Interviewer: The target is an Asp/Glu racemase from the SAR116 cluster.

Target sequence: MTRKPVIGIGQAAFHLAALRSGTFHILTTLAVSIPVIQENVEQQGFSDICIAVLASGVPVLDLEHDPEGSAAVISGHIADIEATAAAPTIILGCAGMTNIHERLQARHDAVLIDPIMAAARLMPALL

Starting minibinder: DKEAYVNLNDFFGKEYLGPYDKDVTFLVRGKDIYPVNPYDDDDYMKKLYKRTKKIFKKALKEL

Computed backbone of the complex, before any changes:
Amino acid sequence: MTRKPVIGIGQAAFHLAALRSGTFHILTTLAVSIPVIQENVEQQGFSDICIAVLASGVPVLDLEHDPEGSAAVISGHIADIEATAAAPTIILGCAGMTNIHERLQARHDAVLIDPIMAAARLMPALL
Amino acid sequence: DKEAYVNLNDFFGKEYLGPYDKDVTFLVRGKDIYPVNPYDDDDYMKKLYKRTKKIFKKALKEL
């Protein structure tokens, strides 16, 4: 029985952040998601380099419905992290909305990682 | 033989994957990507599947 590789988008983001920068923050949508994300970080062995798991308070449906307003709120949270760490690496979920991700990246010195995009970048190495 | 799975569940809870507690997985085969048992009767989930496929198709074209 051959096993096919399996990559999780969180797994991809954690590994890419570790490889690129060595440490990272996570900025997720709602605070209710923080315990689940922390558990996944721990179970995959990244607790020592995950500085914090934070929530923007912007639900995923608001990203879909009001992308401009949502991006502005998320940008404020990124800036707060930048005030505590020079050029941080931040894993944040824009649900694969590349336009929003690119807009945020252009406004910030922080390295922004989207988990879906990270998985897509790493997938060729698994094939 | 060039196959792999991508799973979205290890990063997000219900708030990121919509109201469903279901496995969101894709099969990548060569330069193609296919959703595995998709549940796309929710507008958000339809868009999530579509965006994910688009991102992966772009990345895989460059192989």
């Amino acid at each position: 029985m051959t096993r096919k590789p399996v990559i999780g988008i969180g797994q991809a983001a954690f590994h890419l952040a570790a490889l690129r920068s060595g440490t990272f923050h996570i900025l997720t949508t709602l605070a209710v998601s923080i315990p689940v994300i922390q558990e996944n970080v721990e179970q995959q062995g990244f607790s020592d380099i995950c500085i914090a798991v934070l929530a923007s308070g912007v639900p995923v449906l608001d990203l879909e419905h009001d992308p401009e307003g949502s991006a502005a709120v998320i940008s404020g949270h990124i800036a707060d992290i930048e005030a505590t760490a020079a050029a941080p690496t931040i894993i944040l979920g824009c649900a694969g909305m590349t336009n929003i991700h690119e807009r945020l990246q252009a406004r910030h010195d922080a390295v922004l990682i989207d988990p879906i995009m990270a998985a897509a970048r790493l997938m060729p190495a698994l094939l | 033989d060039k196959e792999a799975y991508v799973n979205l569940n290890d990063f997000f809870g219900k708030e990121y994957l919509g109201p469903y507690d279901k496995d969101v997985t894709f099969l990548v085969r060569g330069k193609d990507i296919y959703p595995v048992n998709p549940y796309d009767d929710d507008d958000y989930m339809k868009k999530l599947y579509k965006r994910t496929k688009k991102i992966f198709k772009k990345a895989l074209k460059e192989l």

Designer: All structures and binding effects here are computed, not measured, and may be mistaken.

Interviewer: What does K2E+Y5P+I55L do to the binder?

Designer: It ranks far lower, and no reliable pose emerges. Binder Y5 normally forms backbone hydrogen bonds with target P5 and I7. Proline lacks an amide hydrogen and may disrupt that pairing, though it isn't tested alone.

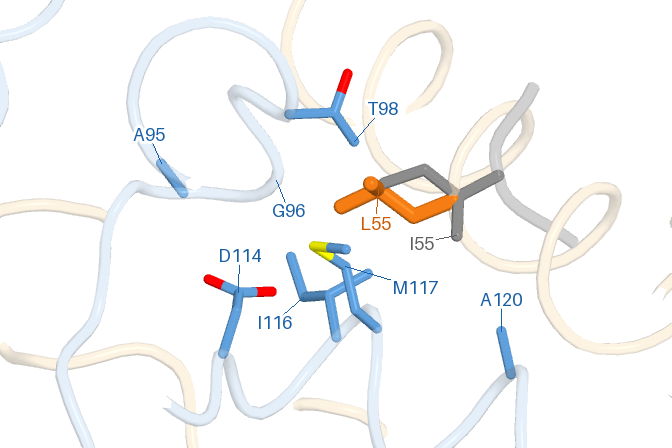
I55L is overlaid on the earlier pose near target G96, T98 and M117, with the old side chain gray, the new orange and the target blue. The close-ups each come from a single predicted structure, whose polar contacts are dashed; a bond that most other predictions lack is treated as absent in the text.

Interviewer: And Y5E+T52E+A59L?

Designer: That is expected to reduce affinity. Binder E5 keeps the strand pairing and forms a salt bridge to target K4, but binder E3 loses its own. Position 52 loosens against target I116, perhaps because charge suits that hydrophobic spot poorly.

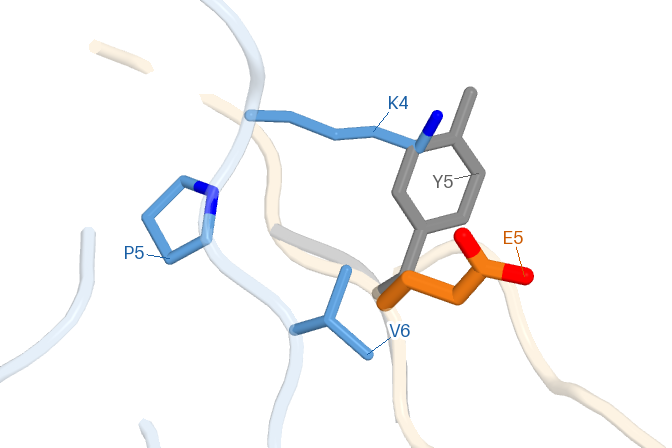
Y5E is shown with target K4, P5 and V6.

Interviewer: How about F56L alone?

Designer: It ranks lower. On the binder's helix, leucine still meets target A120 and M123 but no longer A119, suggesting that the larger ring fills this surface better.

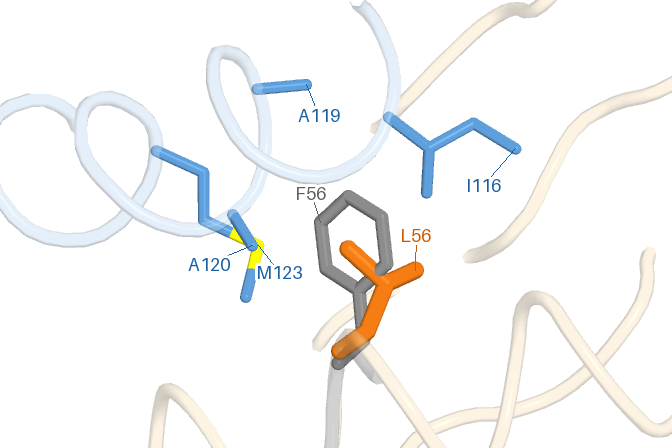
F56L is shown with target A119, A120 and M123.

Interviewer: What about E3G+D10N+L63M?

Designer: Predicted affinity falls. Glycine gives up the salt bridge to target K4, although binder D1 picks one up. Loop residue D10 loses its hydrogen bonds to the target's I9–Q11 backbone on becoming asparagine, so its charge may matter.

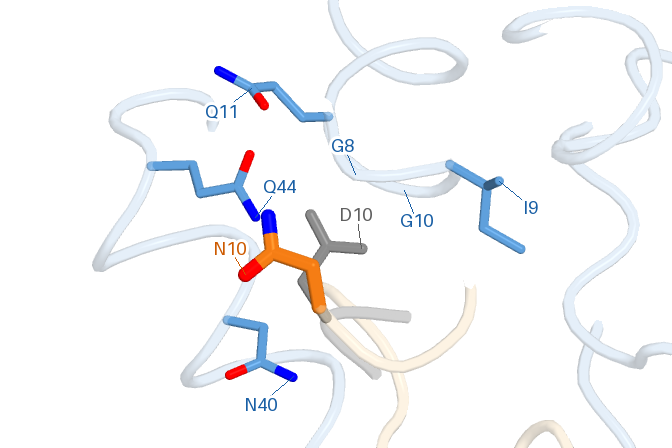
D10N is shown with target I9, G10, Q11 and N40.

Interviewer: Next, K2Y?

Designer: This swap ranks lower. Tyrosine touches target L127 as lysine does, while binder V28 loses that contact. The contacts offer no clear explanation.

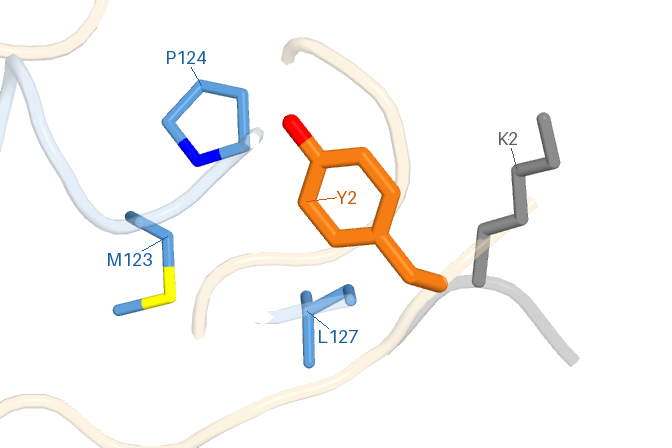
K2Y is shown with target M123, P124 and L127.

Interviewer: And Y44F+F56V+L63Q?

Designer: Together they are expected to reduce affinity. Binder position 44 leaves target V60 and L61, V56 reaches only target A120, and Q63 merely grazes target P124. Thinner hydrophobic contact along the helix is a plausible cause.

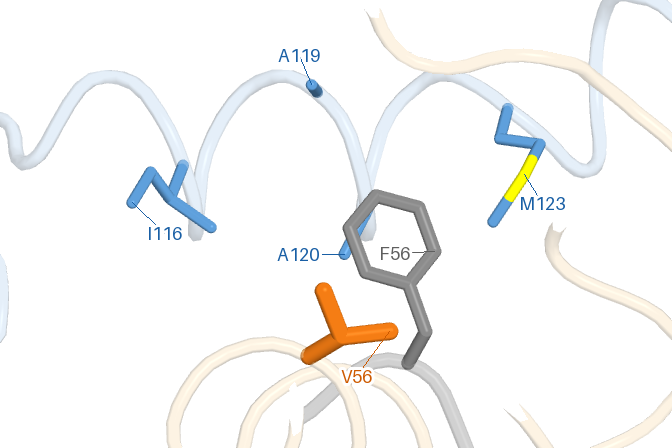
F56V is shown with target A119, A120 and M123.

Interviewer: How does Y5W+N7D+E15L fare?

Designer: It ranks far lower. The binder's strand pairing survives, and L15 gains contact with target S33 and V36. Aspartate may put an unwelcome charge beside target I7 and I9, but the contacts don't account for so large a drop.

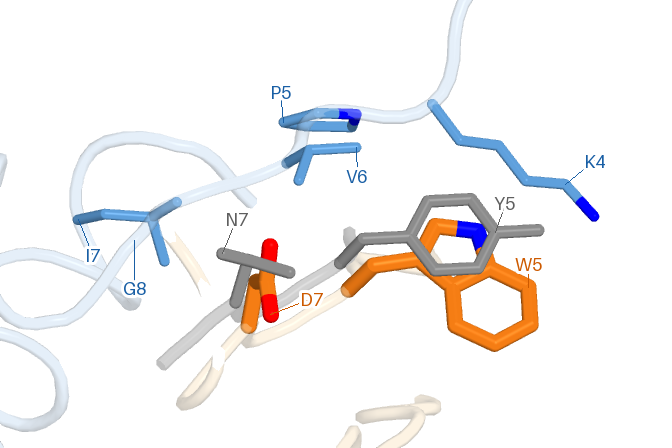
Y5W and N7D are shown with target K4, V6 and I7.

Interviewer: What about F12L?

Designer: It is expected to enhance affinity and joins the parent sequence. Neither side chain makes much target contact. However, binder L8 now reaches target I116, and binder K14 meets target V32 and hydrogen-bonds to S33. The smaller residue may let the loop settle better.

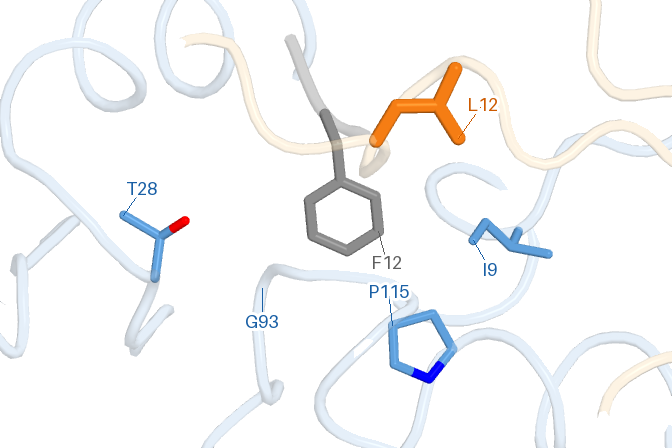
F12L is shown with target I9, T28, G93 and P115.

Interviewer: Then L8I+E15M+L48R?

Designer: A large reduction in affinity is predicted. In this parent, binder E15 hydrogen-bonds to target T29, S33 and the V60 backbone, and methionine keeps none of that. Binder I8 also loses target I116, and R48 leaves target A95, so several losses may add up.

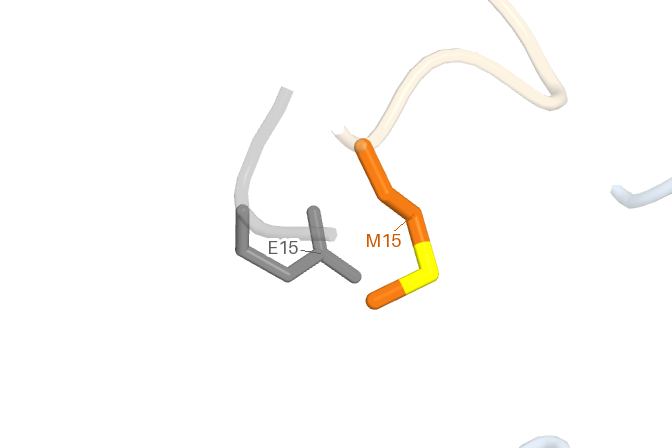
E15M is shown with the old binder overlaid on the new pose and no target residue close enough to draw.

Interviewer: And L8Y+F11I+L60D?

Designer: That combination ranks lower. Binder F11 nestles among target residues including I9, F14, I37, I91 and P115. Isoleucine loses F14, I37 and I91, plus a backbone hydrogen bond to target A95. Underfilling this pocket seems likely, though binder D60 also brings charge to a position near target M123.

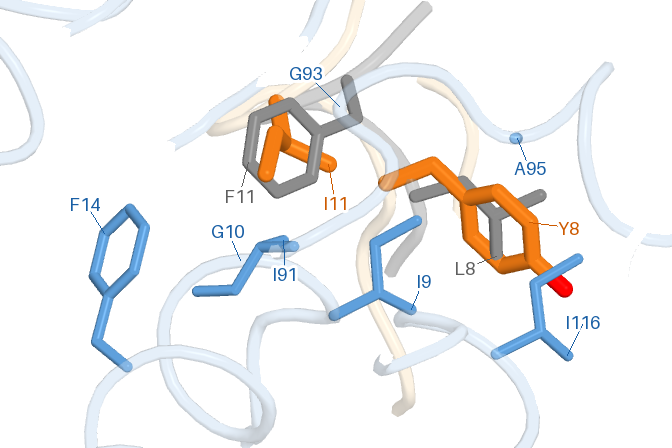
F11I and L8Y are shown with target I9, F14, I91 and A95.

Interviewer: What does Y44F do by itself?

Designer: Predicted affinity is essentially unchanged, and the parent sequence stays. The ring still lies against target V60, L61, E64 and G96, so the hydroxyl's bond to the G96 backbone appears dispensable.

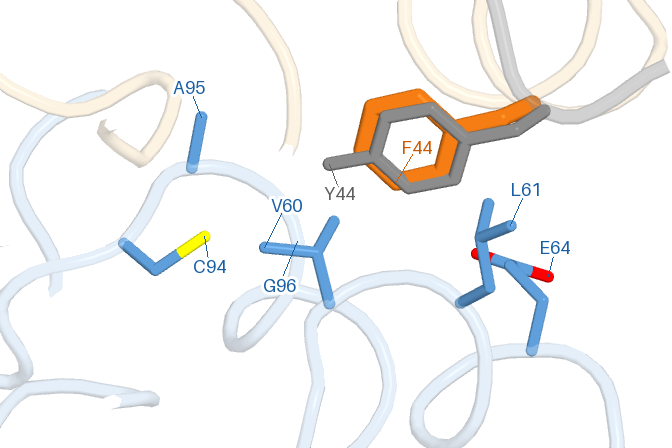
Y44F is shown with target V60, L61, E64 and G96.

Interviewer: How about D10K+K14L+T52A?

Designer: They rank lower. Binder K10 touches target N40 without aspartate's hydrogen bond, and L14 loses target V32 and S33. A52 still meets target I116, so the loop swaps are the likelier cause.

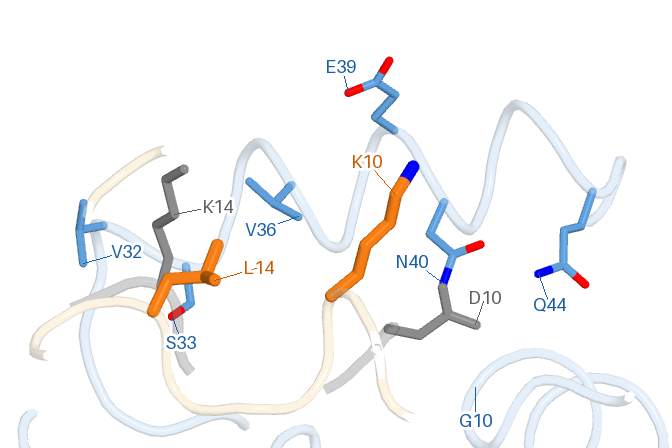
D10K and K14L are shown with target V32, S33, V36 and N40.

Interviewer: And G13S+Y49T+A59V?

Designer: This set ranks higher and is carried into the parent sequence. Binder S13 rests against target V60, which glycine only brushes, and V59 extends from target A120 to R121. Position 49 makes no lasting contact either way. Modest extra bulk may fill gaps, but no swap can be credited individually.

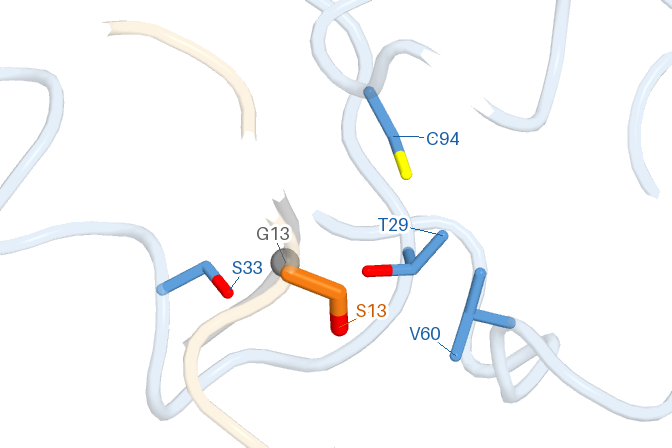
G13S is shown with target T29, S33 and V60.

Interviewer: What about K14P?

Designer: It ranks level with the parent and isn't kept. Proline retains target V32 and S33, while losing V36 and the hydrogen bond to S33. Lysine's charge seems unnecessary here.

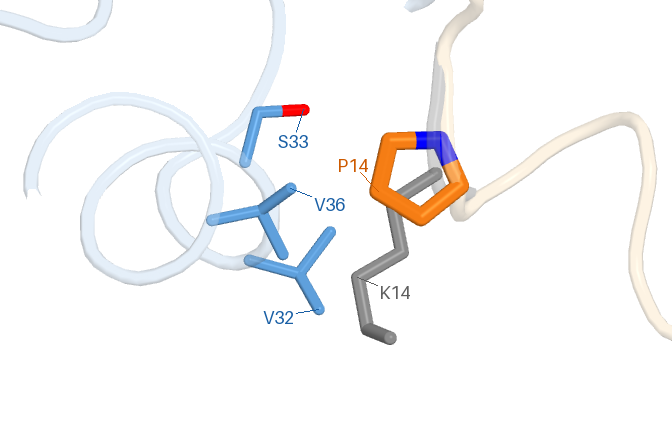
K14P is shown with target V32, S33 and V36.

Interviewer: And P19S?

Designer: Little change in affinity is expected, so the parent stands. The binder's loop gives up proline's contact with target V36, which apparently contributes little.

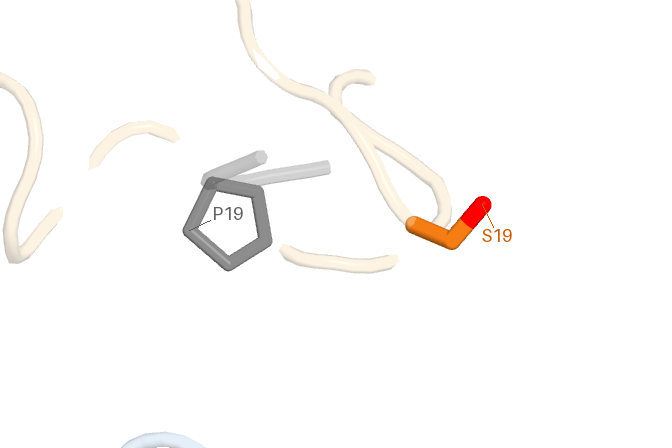
P19S is shown with the old binder overlaid on the new pose and no target residue within drawing range.

Interviewer: Then G18P?

Designer: It ranks about the same and isn't adopted. Neither residue holds a target contact. The binder's loop seems to tolerate the stiffer residue, despite losing hydrogen bonds to target Q11 and S33.

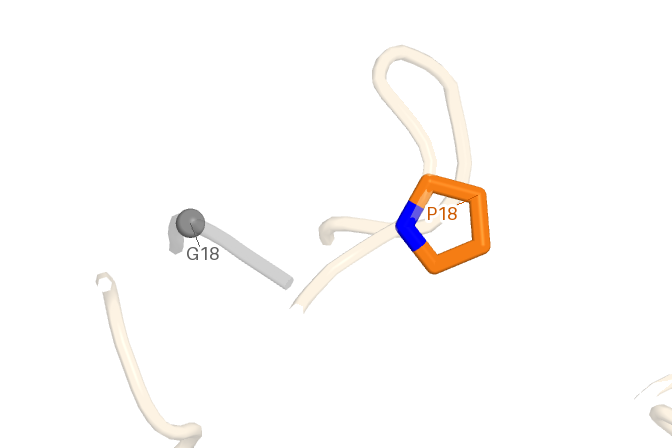
G18P is shown with the old binder overlaid on the new pose and no nearby target residue.

Interviewer: How does Y5K+K14H+I55Y compare?

Designer: It is expected to reduce affinity. Binder K5 keeps the strand pairing but loses target K4, perhaps through repulsion between like charges. Binder H14 retains only target S33, and Y55 trades target I116 for T98. Any of these could contribute.

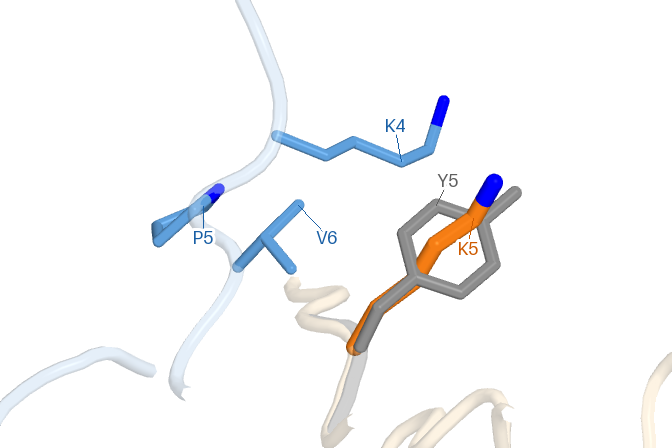
Y5K is shown with target K4, P5 and V6.

Interviewer: What about E3P+A4M+Y16W?

Designer: The variant ranks lower, even though binder M4 newly reaches target I7, L126 and L127. Binder P3 forfeits the salt bridge to target K4, and W16 loses target L61, which may outweigh that gain.

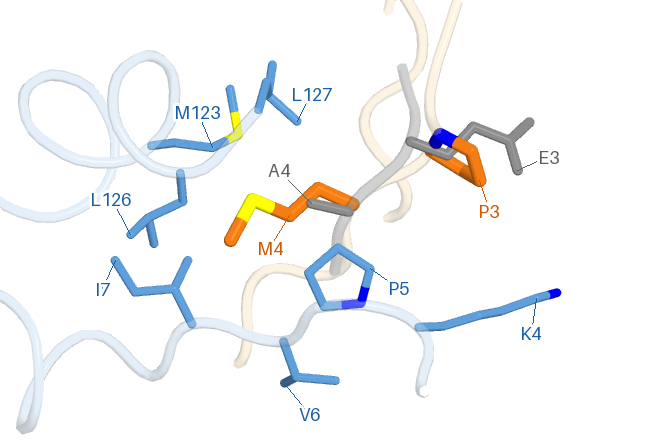
A4M and E3P are shown with target K4, I7, L126 and L127.

Interviewer: And D1W+E3Q+D10F?

Designer: Affinity is predicted to fall. Binder W1 finds no steady partner, and Q3 touches target K4 without a salt bridge. Binder F10 lies against target V36, E39 and N40, but cannot reproduce aspartate's hydrogen bonds to target G10, Q11, N40 and Q44. Those polar losses probably matter.

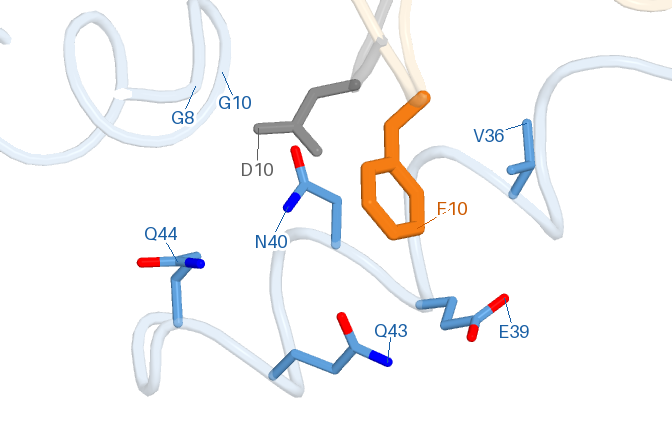
D10F is shown with target G10, V36, E39, N40 and Q44.

Interviewer: Which design is best overall?

Designer: The one carrying F12L+G13S+Y49T+A59V. It ranks higher than the start, and its interface is predicted with confidence.

Its sequence is: DKEAYVNLNDFLSKEYLGPYDKDVTFLVRGKDIYPVNPYDDDDYMKKLTKRTKKIFKKVLKEL

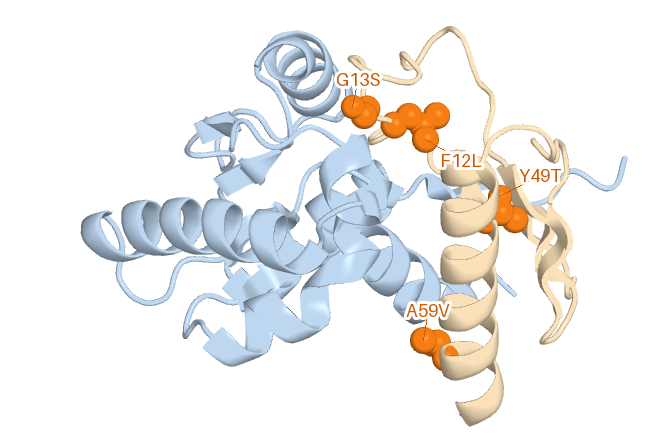
The final complex shows the target in pale blue, the binder in pale orange and the changed side chains as orange spheres.

Interviewer: What does this target want from a binder?

Designer: The predictions favor a strand whose positions 5 and 7 pair with the target's P5–I9 backbone, with glutamate at 3 beside target K4. In the following loop, they favor phenylalanine at 11 in the hydrophobic pocket, and hydrogen-bonding acids at 10 and 15. Leucine is preferred to phenylalanine at 12.

Along the binder's helix, they favor an aromatic ring at 44 against target V60 and L61, and phenylalanine at 56 against target A119, A120 and M123. Serine at 13, threonine at 49 and valine at 59 are supported only as a group. Binder positions 14, 18 and 19 tolerate the single swaps tried.

The predictions argue against shrinking F56. Less certainly, since these come from combined swaps, they argue against proline in the pairing strand, shrinking F11, replacing the acids at 3, 10 and 15, and adding charge beside the target's hydrophobic patches.